# Designing an antibody Fv against primosomal replication protein N

The target is primosomal replication protein N from Chitinibacteraceae, a member of a family that helps bacteria restart DNA replication. The sequence used may be one domain of it.

Target sequence: MTKSNRVLLYGTLIEKQTLRVTPAGIPVLELVVLHESEQLENDTPRRVTLEAPARASGPVAEALSKLQIGQELKVAGFLVSMGQKFRRRLVLHIEQYELLN

The site centres on two strands and the short turn joining them. The binder is an antibody Fv, numbered sequentially along each chain. Its residues are labelled VH or VL, and unlabelled residues belong to the target.

Starting Fv: VH: QVQLVQSGGGVVQPRRSLRLSCAASGFTIGDSVTHWVRQAPGKGLEWVAVIYPNGNYKYYADSVKGRFTVSRDNSKNTLYLQMNSLRAEDTSVYYCARQDVTEEDDYYYSSGLGTWGQGTLVTVSS VL: QPVLTQPPSASGSPGQRVTISCSGSSSNTGGYAVNWYQQLPGTAPKLLIYSDDKRSSGVPDRFSGSKSGTSASLAISGLQSEDEAVYYCAAYDFSGNPNLVFGGGTKLTVL

This is the structural model for those sequences.
Amino acid sequence: MTKSNRVLLYGTLIEKQTLRVTPAGIPVLELVVLHESEQLENDTPRRVTLEAPARASGPVAEALSKLQIGQELKVAGFLVSMGQKFRRRLVLHIEQYELLN
Amino acid sequence: QVQLVQSGGGVVQPRRSLRLSCAASGFTIGDSVTHWVRQAPGKGLEWVAVIYPNGNYKYYADSVKGRFTVSRDNSKNTLYLQMNSLRAEDTSVYYCARQDVTEEDDYYYSSGLGTWGQGTLVTVSS
Amino acid sequence: QPVLTQPPSASGSPGQRVTISCSGSSSNTGGYAVNWYQQLPGTAPKLLIYSDDKRSSGVPDRFSGSKSGTSASLAISGLQSEDEAVYYCAAYDFSGNPNLVFGGGTKLTVL
């Protein structure tokens, strides 16, 4: 049984890096998704703004690499650390995405 | 002092086999991304194959897939290209090359081929 | 599979500036870094430029690289007779598997 680790985020693609490859030859894309929303916290509206560092691999990475900066999208995936040395630096690993508009 | 030294070329008849060797010094072949690139006489560079550090990850150009096998022997620090069912169009100088690791992230590879062997000629003729 | 397109030849006089283009697609030069190689007659290729615009160790600063969209360019200023060589661009291409693709090469003649 896999413990749950799921994130769904609406946002805008504001940064993407050049595709790189893993030691297994799998494409990896590093990108940033800007999220802006209004959330209810104890029935009180709260403005939420964040820039989520994100990563994708394989076919999803290749597809995302073709998007233009400014593209609105919905991303789904799970949280990972940036690496063994940066366990407190969270990265959204995107498994799926859907273009908005 | 990283270096790649090649051997194993020669003249061979069509449909025969040949194995090329590429001995590495100054770095560990098993921790590296290494490629085979060939160049037909008077022509440009053509990528042939790659082997990655992670296990059995090997990829081939369509022109050689099913006929060529890239491999390495970590105890000898040596890269190999086994070429089977050779054809006249396989006639080329064959280079082995190591892909550099970028300074940004030691486990992601995005750089070019910074170390090349001297090349070995394979001539396939009847 | 898309081929990286280079002019087959280029020329210039000593001291001049020459540029060599490399045209690819969204599946190679658009997504992946472009590298440039110099091949002197009778020798193995030598890495000249990596990561679009970074010079390899020992490469003079008169060599420079750039990329815009899917098109890359190698510029050589202060042209010298020893620059006479064939120049190749290269990038990964993600047509299913990571493959390395090369341009057809540009033969540079120094007049």
């Amino acid at each position: 049984m896999t413990k749950s680790n799921r994130v769904l985020l609406y946002g805008t693609l504001i940064e993407k890096q050049t595709l790189r490859v893993t030691p297994a030859g799998i494409p990896v894309l590093e990108l940033v998704v800007l999220h802006e929303s209004e959330q209810l916290e104890n029935d009180t509206p709260r403005r939420v703004t964040l820039e989520a560092p994100a990563r994708a691999s394989g076919p999803v990475a290749e597809a995302l690499s073709k998007l233009q900066i400014g593209q609105e999208l919905k991303v789904a995936g799970f949280l990972v650390s940036m690496g063994q040395k940066f366990r407190r630096r969270l990265v959204l690993h995107i498994e799926q995405y859907e273009l908005l508009n | 002092q990283v270096q790649l030294v090649q051997s194993g070329g020669g003249v061979v008849q069509p449909r025969r086999s040949l194995r090329l060797s590429c001995a590495a010094s100054g770095f560990t072949i098993g921790d590296s991304v290494t490629h085979w690139v060939r160049q037909a006489p008077g022509k440009g560079l053509e990528w042939v194959a790659v082997i990655y550090p992670n296990g059995n990850y090997k990829y081939y150009a369509d022109s050689v897939k099913g006929r060529f096998t890239v491999s390495r022997d970590n105890s000898k620090n040596t890269l190999y290209l086994q070429m089977n069912s050779l054809r006249a169009e396989d006639t080329s100088v064959y280079y082995c090359a190591r892909q550099d690791v970028t300074e940004e992230d030691d486990y992601y590879y995005s750089s070019g081929l910074g170390t090349w062997g001297q090349g070995t000629l394979v001539t396939v003729s009847s | 599979q898309p081929v990286l397109t280079q002019p087959p030849s280029a020329s210039g006089s000593p001291g001049q500036r020459v540029t060599i283009s490399c045209s690819g697609s969204s599946s190679n030069t658009g997504g992946y870094a472009v590298n440039w190689y110099q091949q002197l007659p009778g020798t193995a290729p030598k890495l000249l430029i990596y990561s679009d615009d970074k010079r390899s160790s020992g490469v003079p600063d008169r060599f420079s690289g750039s990329k815009s969209g899917t098109s890359a360019s190698l510029a050589i200023s202060g042209l010298q007779s020893e620059d006479e060589a064939v120049y190749y661009c290269a990038a990964y291409d993600f047509s299913g598997n990571p493959n390395l693709v090369f341009g057809g090469g540009t033969k540079l003649t120094v007049l």

The strands run through R20, V21 and T22, turn at P23 and A24, and return through G25 to E30. Nearby lie T18, L19, R55, the helix residue E62 and the stretch from S81 to F86.

Every structure here, and every gain, loss or tie in binding, is a computational estimate rather than a measurement. Each candidate is made from and compared with the parent sequence, meaning the best design up to that point.

## 1. VL A33G

VL A33G against the parent sequence: the predicted advantage in binding goes to the parent. The alanine, in CDR-L1, only grazes T18, and the glycine candidate cannot be placed reliably on the target. Losing the methyl group may remove that small contact or loosen the loop.

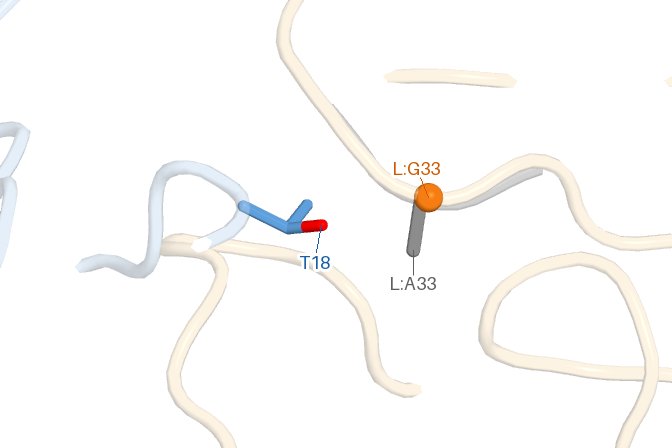
VL A33G beside T18, overlaid on the parent's pose, with the old side chain gray, the new one orange and target residues blue. Here and below, any dashes link polar atoms that lie close in one sampled model; a bond that most other predictions lack is treated as absent in the text.

## 2. VH D105W

Versus the parent sequence, the VH D105W candidate is predicted to be the weaker binder. This CDR-H3 aspartate has no consistent contact with the target, and the tryptophan version yields no trustworthy pose. The contacts do not explain the loss.

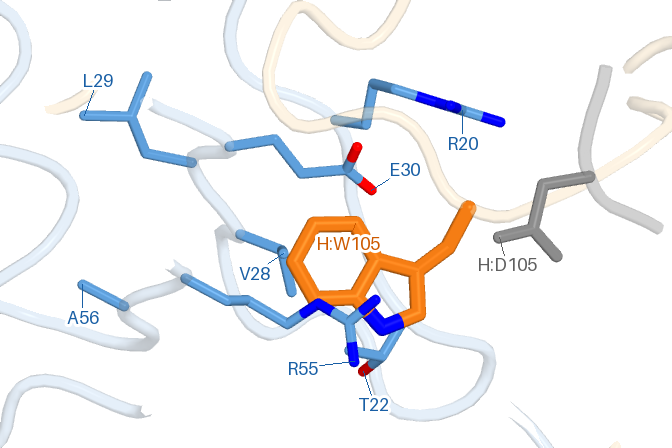
VH D105W overlaid on the parent's pose, with target residues including R20, V28, E30 and R55.

## 3. VH P53L

Following VH P53L, the target is expected to be bound less well than by the parent sequence. The CDR-H2 proline rests against P23 at the tip of the turn. With leucine the binding mode is uncertain, and its longer side chain may fit this spot poorly.

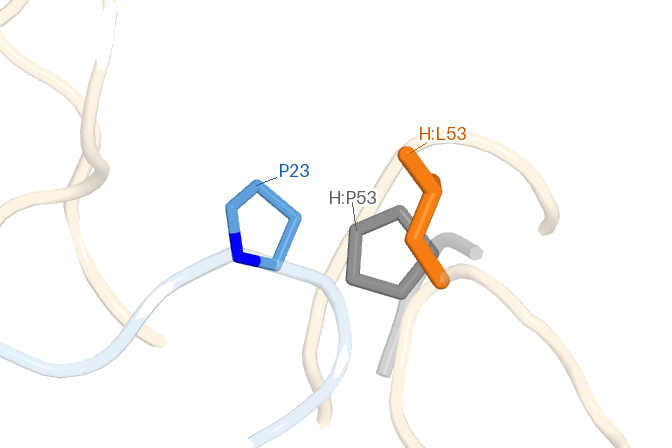
VH P53L next to P23.

## 4. VH Y108V, VH Y109F and VL G31V

The predicted effect of VH Y108V, VH Y109F and VL G31V together on affinity is detrimental. In the parent, VH Y108 lies against R20, T22 and V28. VH Y109 covers T22 and P23 and shares a backbone hydrogen bond with V21, while VL G31 shares one with L19. The candidate has no dependable pose, and the loss cannot be assigned to any single edit.

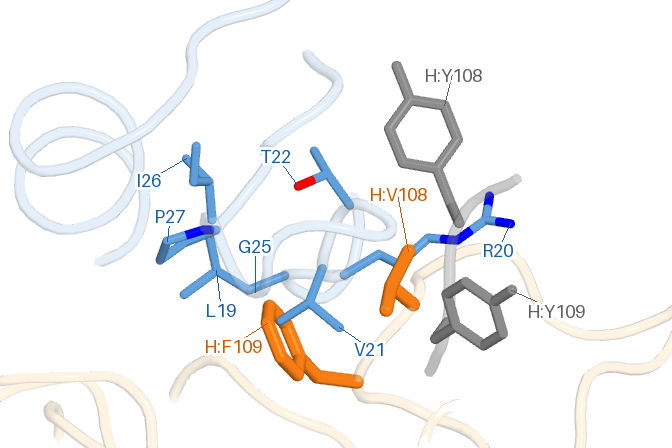
VH Y108V and VH Y109F overlaid on the parent's pose, with target residues including R20, V21 and T22.

## 5. VL A33Q

Modelled binding by the VL A33Q candidate surpasses that of the parent sequence. Where alanine just brushes T18, glutamine reaches R20. Given the result with glycine, this position seems to reward a side chain long enough to meet the strand.

The pose also shifts. VH V33 and VH V101 come against P23, and VH D106 hydrogen-bonds to the backbone of Q84. Meanwhile VH Y57 and VH Y59 let go of A24, and VH Y108 leaves R20. The gain may therefore reflect the whole rearrangement. VL A33Q is carried forward.

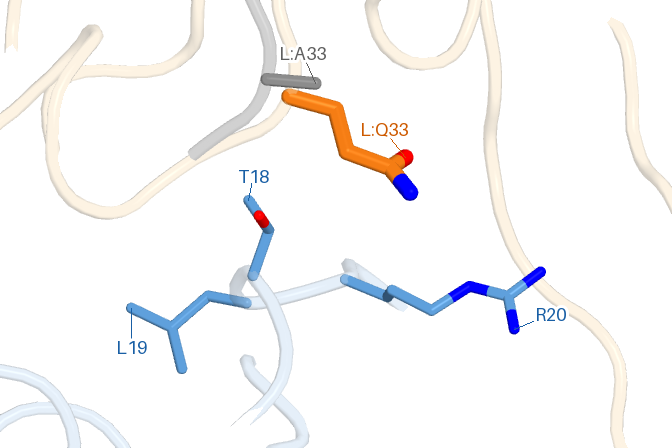
VL A33Q with T18, L19 and R20.

## 6. VL Y92M

VL Y92M against the parent sequence: the parent has a large predicted advantage. The CDR-L3 tyrosine sits against V21, and the methionine candidate has no reliable pose. Methionine is hydrophobic too, but its flexible chain may be a poor substitute for a broad, rigid ring.

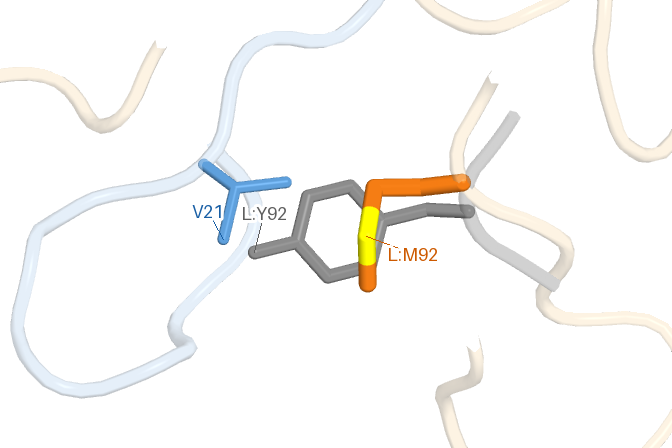
VL Y92M beside V21.

## 7. VH S110L

Versus the parent sequence, the VH S110L candidate is predicted to bind more strongly. In the current pose, this CDR-H3 serine pairs its backbone with that of V21 and also hydrogen-bonds to the backbone of T22. Leucine keeps the V21 pairing and trades the T22 bond for close contact with V21, T22 and P23. Covering this largely nonpolar patch appears to be worth more than the lost hydrogen bond. VH S110L joins the parent sequence.

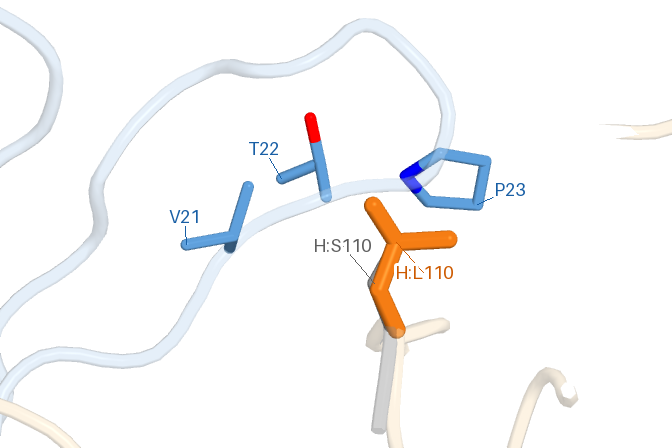
VH S110L with V21, T22 and P23.

## 8. VL Y32Q

Following VL Y32Q, the target is expected to be bound far less well than by the parent sequence. The CDR-L1 tyrosine lies against L19 and V21 and hydrogen-bonds to E62, whereas glutamine holds no lasting contact. VL F94 also moves from P27 and E62 to L19, and VH E104 comes near the similarly charged E30. The ring probably both covers the hydrophobic patch and steadies its neighbours.

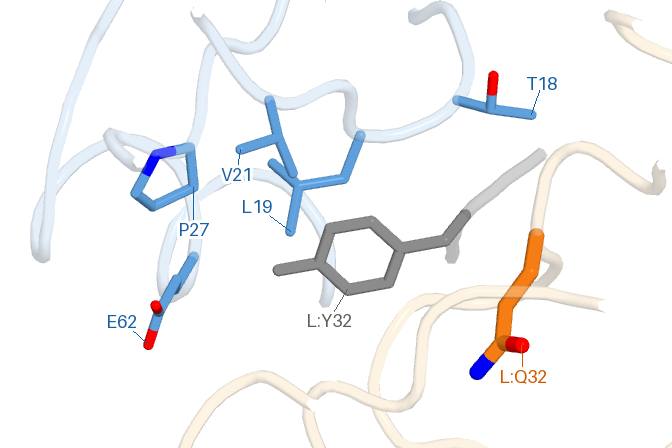
VL Y32Q with target residues including L19, V21, P27 and E62.

## 9. VL Y92T

The predicted effect of VL Y92T on affinity is detrimental. Threonine loses the tyrosine's contact with V21 and finds no stable replacement. Since both a short polar residue and the longer methionine fall behind, the size and shape of the ring seem to matter.

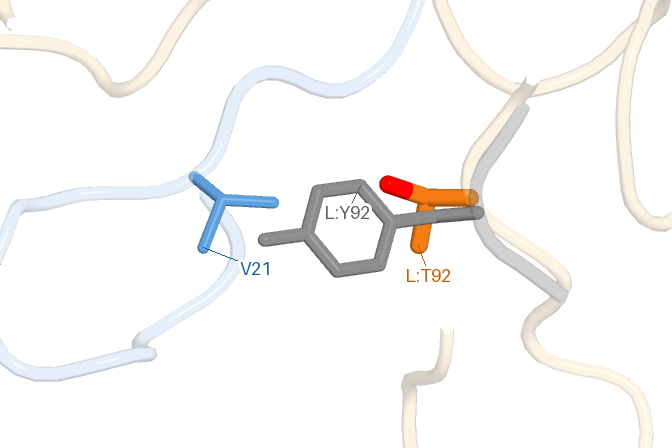
VL Y92T beside V21.

## 10. VH E104D, VH D106H and VL G31W

Modelled binding with VH E104D, VH D106H and VL G31W trails far behind that of the parent sequence. In the parent, VH E104 forms a salt bridge with R20. VH D106 touches G83 and hydrogen-bonds to the backbone of Q84 and K85, and VL G31 pairs with the L19 backbone.

No convincing pose emerges for the candidate. A shorter acid might miss R20, histidine might suit backbone amides less well than a carboxylate, and tryptophan might crowd the strand, but these possibilities cannot be separated.

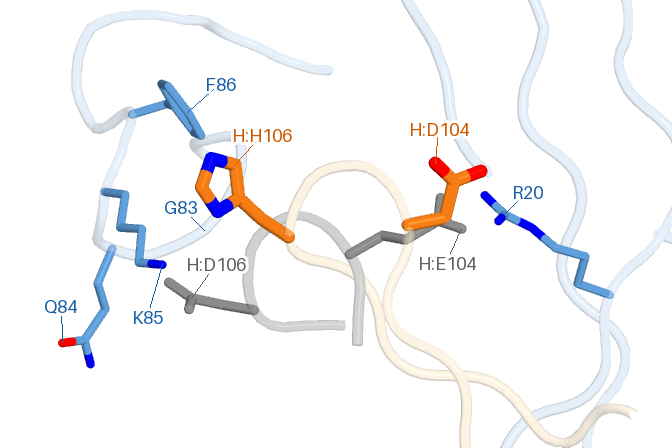
VH D106H and VH E104D overlaid on the parent's pose, with R20 and G83 to F86.

## 11. VH P53V, VH Y57K and VL G31A

VH P53V, VH Y57K and VL G31A against the parent sequence: the predicted advantage goes to the candidate. The proline by now only skims P23, while valine sits against it and adds a backbone hydrogen bond. Valine has the amide hydrogen that proline lacks, but so does leucine, which fell behind in an earlier parent, so compact shape or the new surroundings may also count.

VH K57 lightly touches A24, G25 and I26, where the tyrosine has no regular contact. VL A31 preserves the backbone bond to L19. No edit can be credited alone, and all three are carried forward.

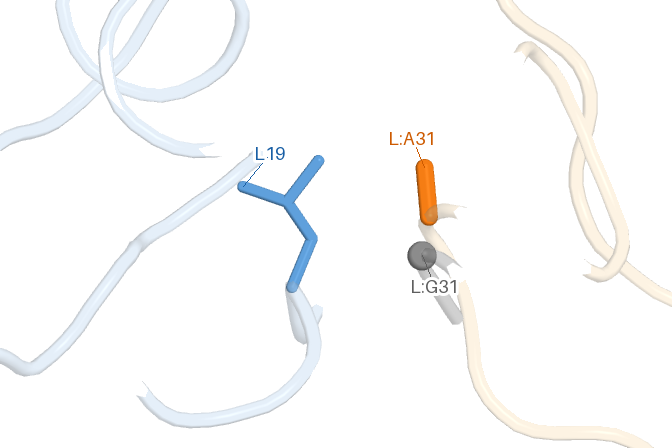
VL G31A beside L19.

## 12. VH Y52F, VH N54E and VH Y109W

Versus the parent sequence, the candidate with VH Y52F, VH N54E and VH Y109W is predicted to bind about equally well. VH F52 keeps the tyrosine's contacts with A24 and G25 and adds P23. VH E54 reaches A24, which the asparagine does not.

VH W109 stays on R20 and V28 and adds T22, but gives up the tyrosine's hydrogen bonds to E30 and R55. VH Y107 also leaves R55. Gains and losses may cancel, and the parent is retained.

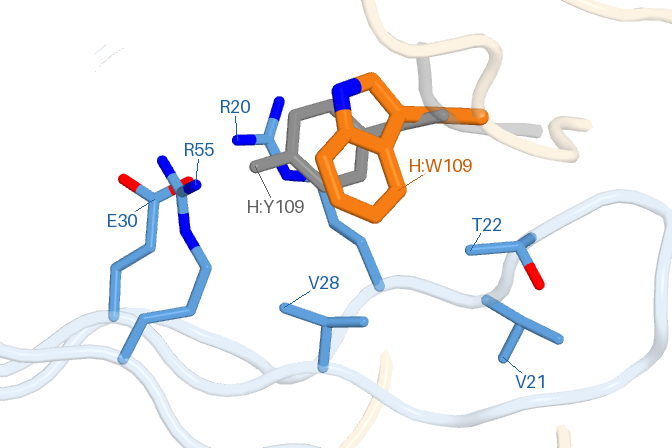
VH Y109W with target residues including R20, T22, V28, E30 and R55.

## 13. VL Y32R

Following VL Y32R, the target is expected to be bound much more weakly than by the parent sequence. Arginine still touches L19 and turns the E62 hydrogen bond into a salt bridge, but loses the tyrosine's contacts with V21 and P27. Elsewhere, VH V101 gains contact with P23 and VH Y109 loses its bond to R55. As with glutamine, a polar chain apparently cannot replace the ring, even when its charge complements E62.

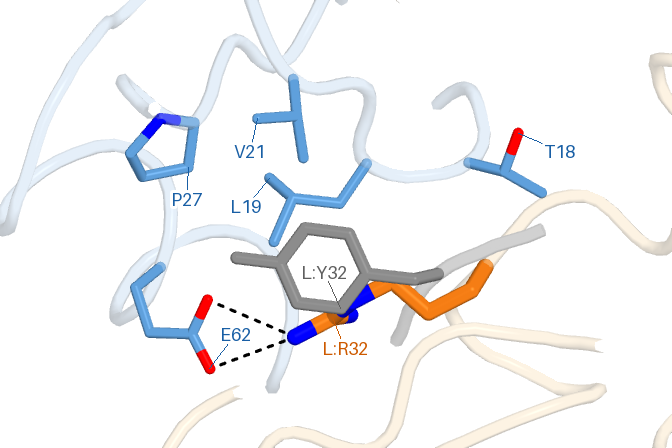
VL Y32R with target residues including L19, V21, P27 and E62.

## 14. VH Y109W

Little or no effect on affinity is expected from VH Y109W alone. Tryptophan again keeps R20 and V28, adds T22 and drops the hydrogen bonds to E30 and R55. Its larger surface may offset the lost polar contacts. The parent keeps its tyrosine.

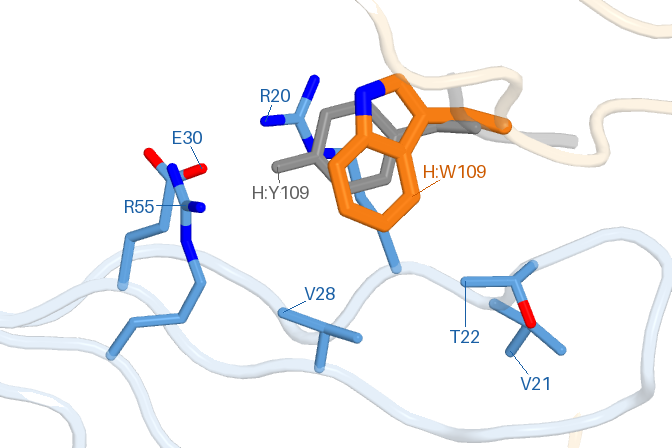
VH Y109W with the surrounding R20, V21, T22, V28, E30 and R55.

## 15. VH N56D

Modelled binding by the VH N56D candidate resembles that of the parent sequence. Neither residue at this CDR-H2 position engages the target consistently, so the added charge probably has little to act on. The edit is not kept.

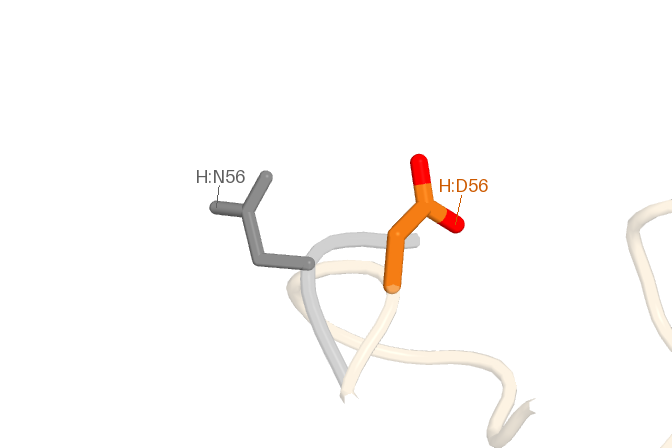
VH N56D, with no target residue close enough to be drawn.

## The final design and what the target wants

The best design overall is candidate 11, which carries VH P53V, VH Y57K, VH S110L, VL G31A and VL A33Q. It is predicted to bind far better than the starting Fv, with moderate confidence in the modelled interface.

Final Fv: VH: QVQLVQSGGGVVQPRRSLRLSCAASGFTIGDSVTHWVRQAPGKGLEWVAVIYVNGNKKYYADSVKGRFTVSRDNSKNTLYLQMNSLRAEDTSVYYCARQDVTEEDDYYYLSGLGTWGQGTLVTVSS VL: QPVLTQPPSASGSPGQRVTISCSGSSSNTGAYQVNWYQQLPGTAPKLLIYSDDKRSSGVPDRFSGSKSGTSASLAISGLQSEDEAVYYCAAYDFSGNPNLVFGGGTKLTVL

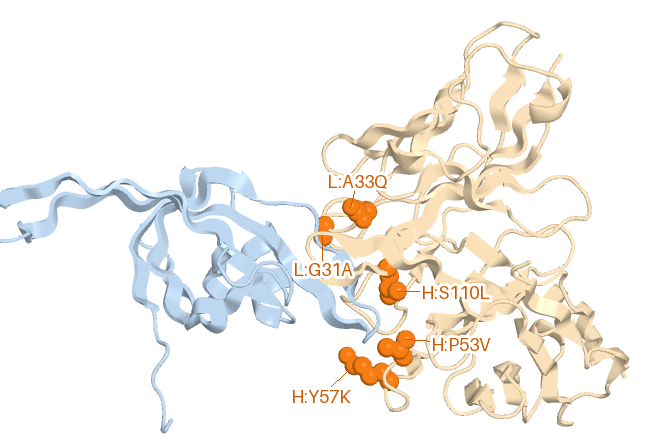
The final complex, with the target pale blue, the binder pale orange and the side chains that differ from the start as orange spheres.

The predictions favor a binder that hydrogen-bonds to the target's exposed backbone and covers the nonpolar side chains beside it. VL A31 pairs with L19, VH L110 with V21 and VH V53 with P23. Leucine is preferred to serine at VH 110, and glutamine at VL 33 reaches T18 and R20. Valine at VH 53 and alanine at VL 31 are supported only as part of a combined change.

Tyrosine is favored at VL 32, over L19, V21 and P27 with a hydrogen bond to E62, and at VL 92, against V21. VH 109 accepts tyrosine or tryptophan over R20 and V28. The acidic VH E104 and VH D106 engage R20 and the Q84 backbone, although neither is tested alone and VH E104 also sits near the like charge of E30.

Above all, the predictions argue against replacing the ring at VL 32 or VL 92 with a flexible or polar side chain, even to gain a salt bridge. They also disfavor glycine at VL 33 and, at least in the starting Fv, leucine at VH 53 and tryptophan at VH 105.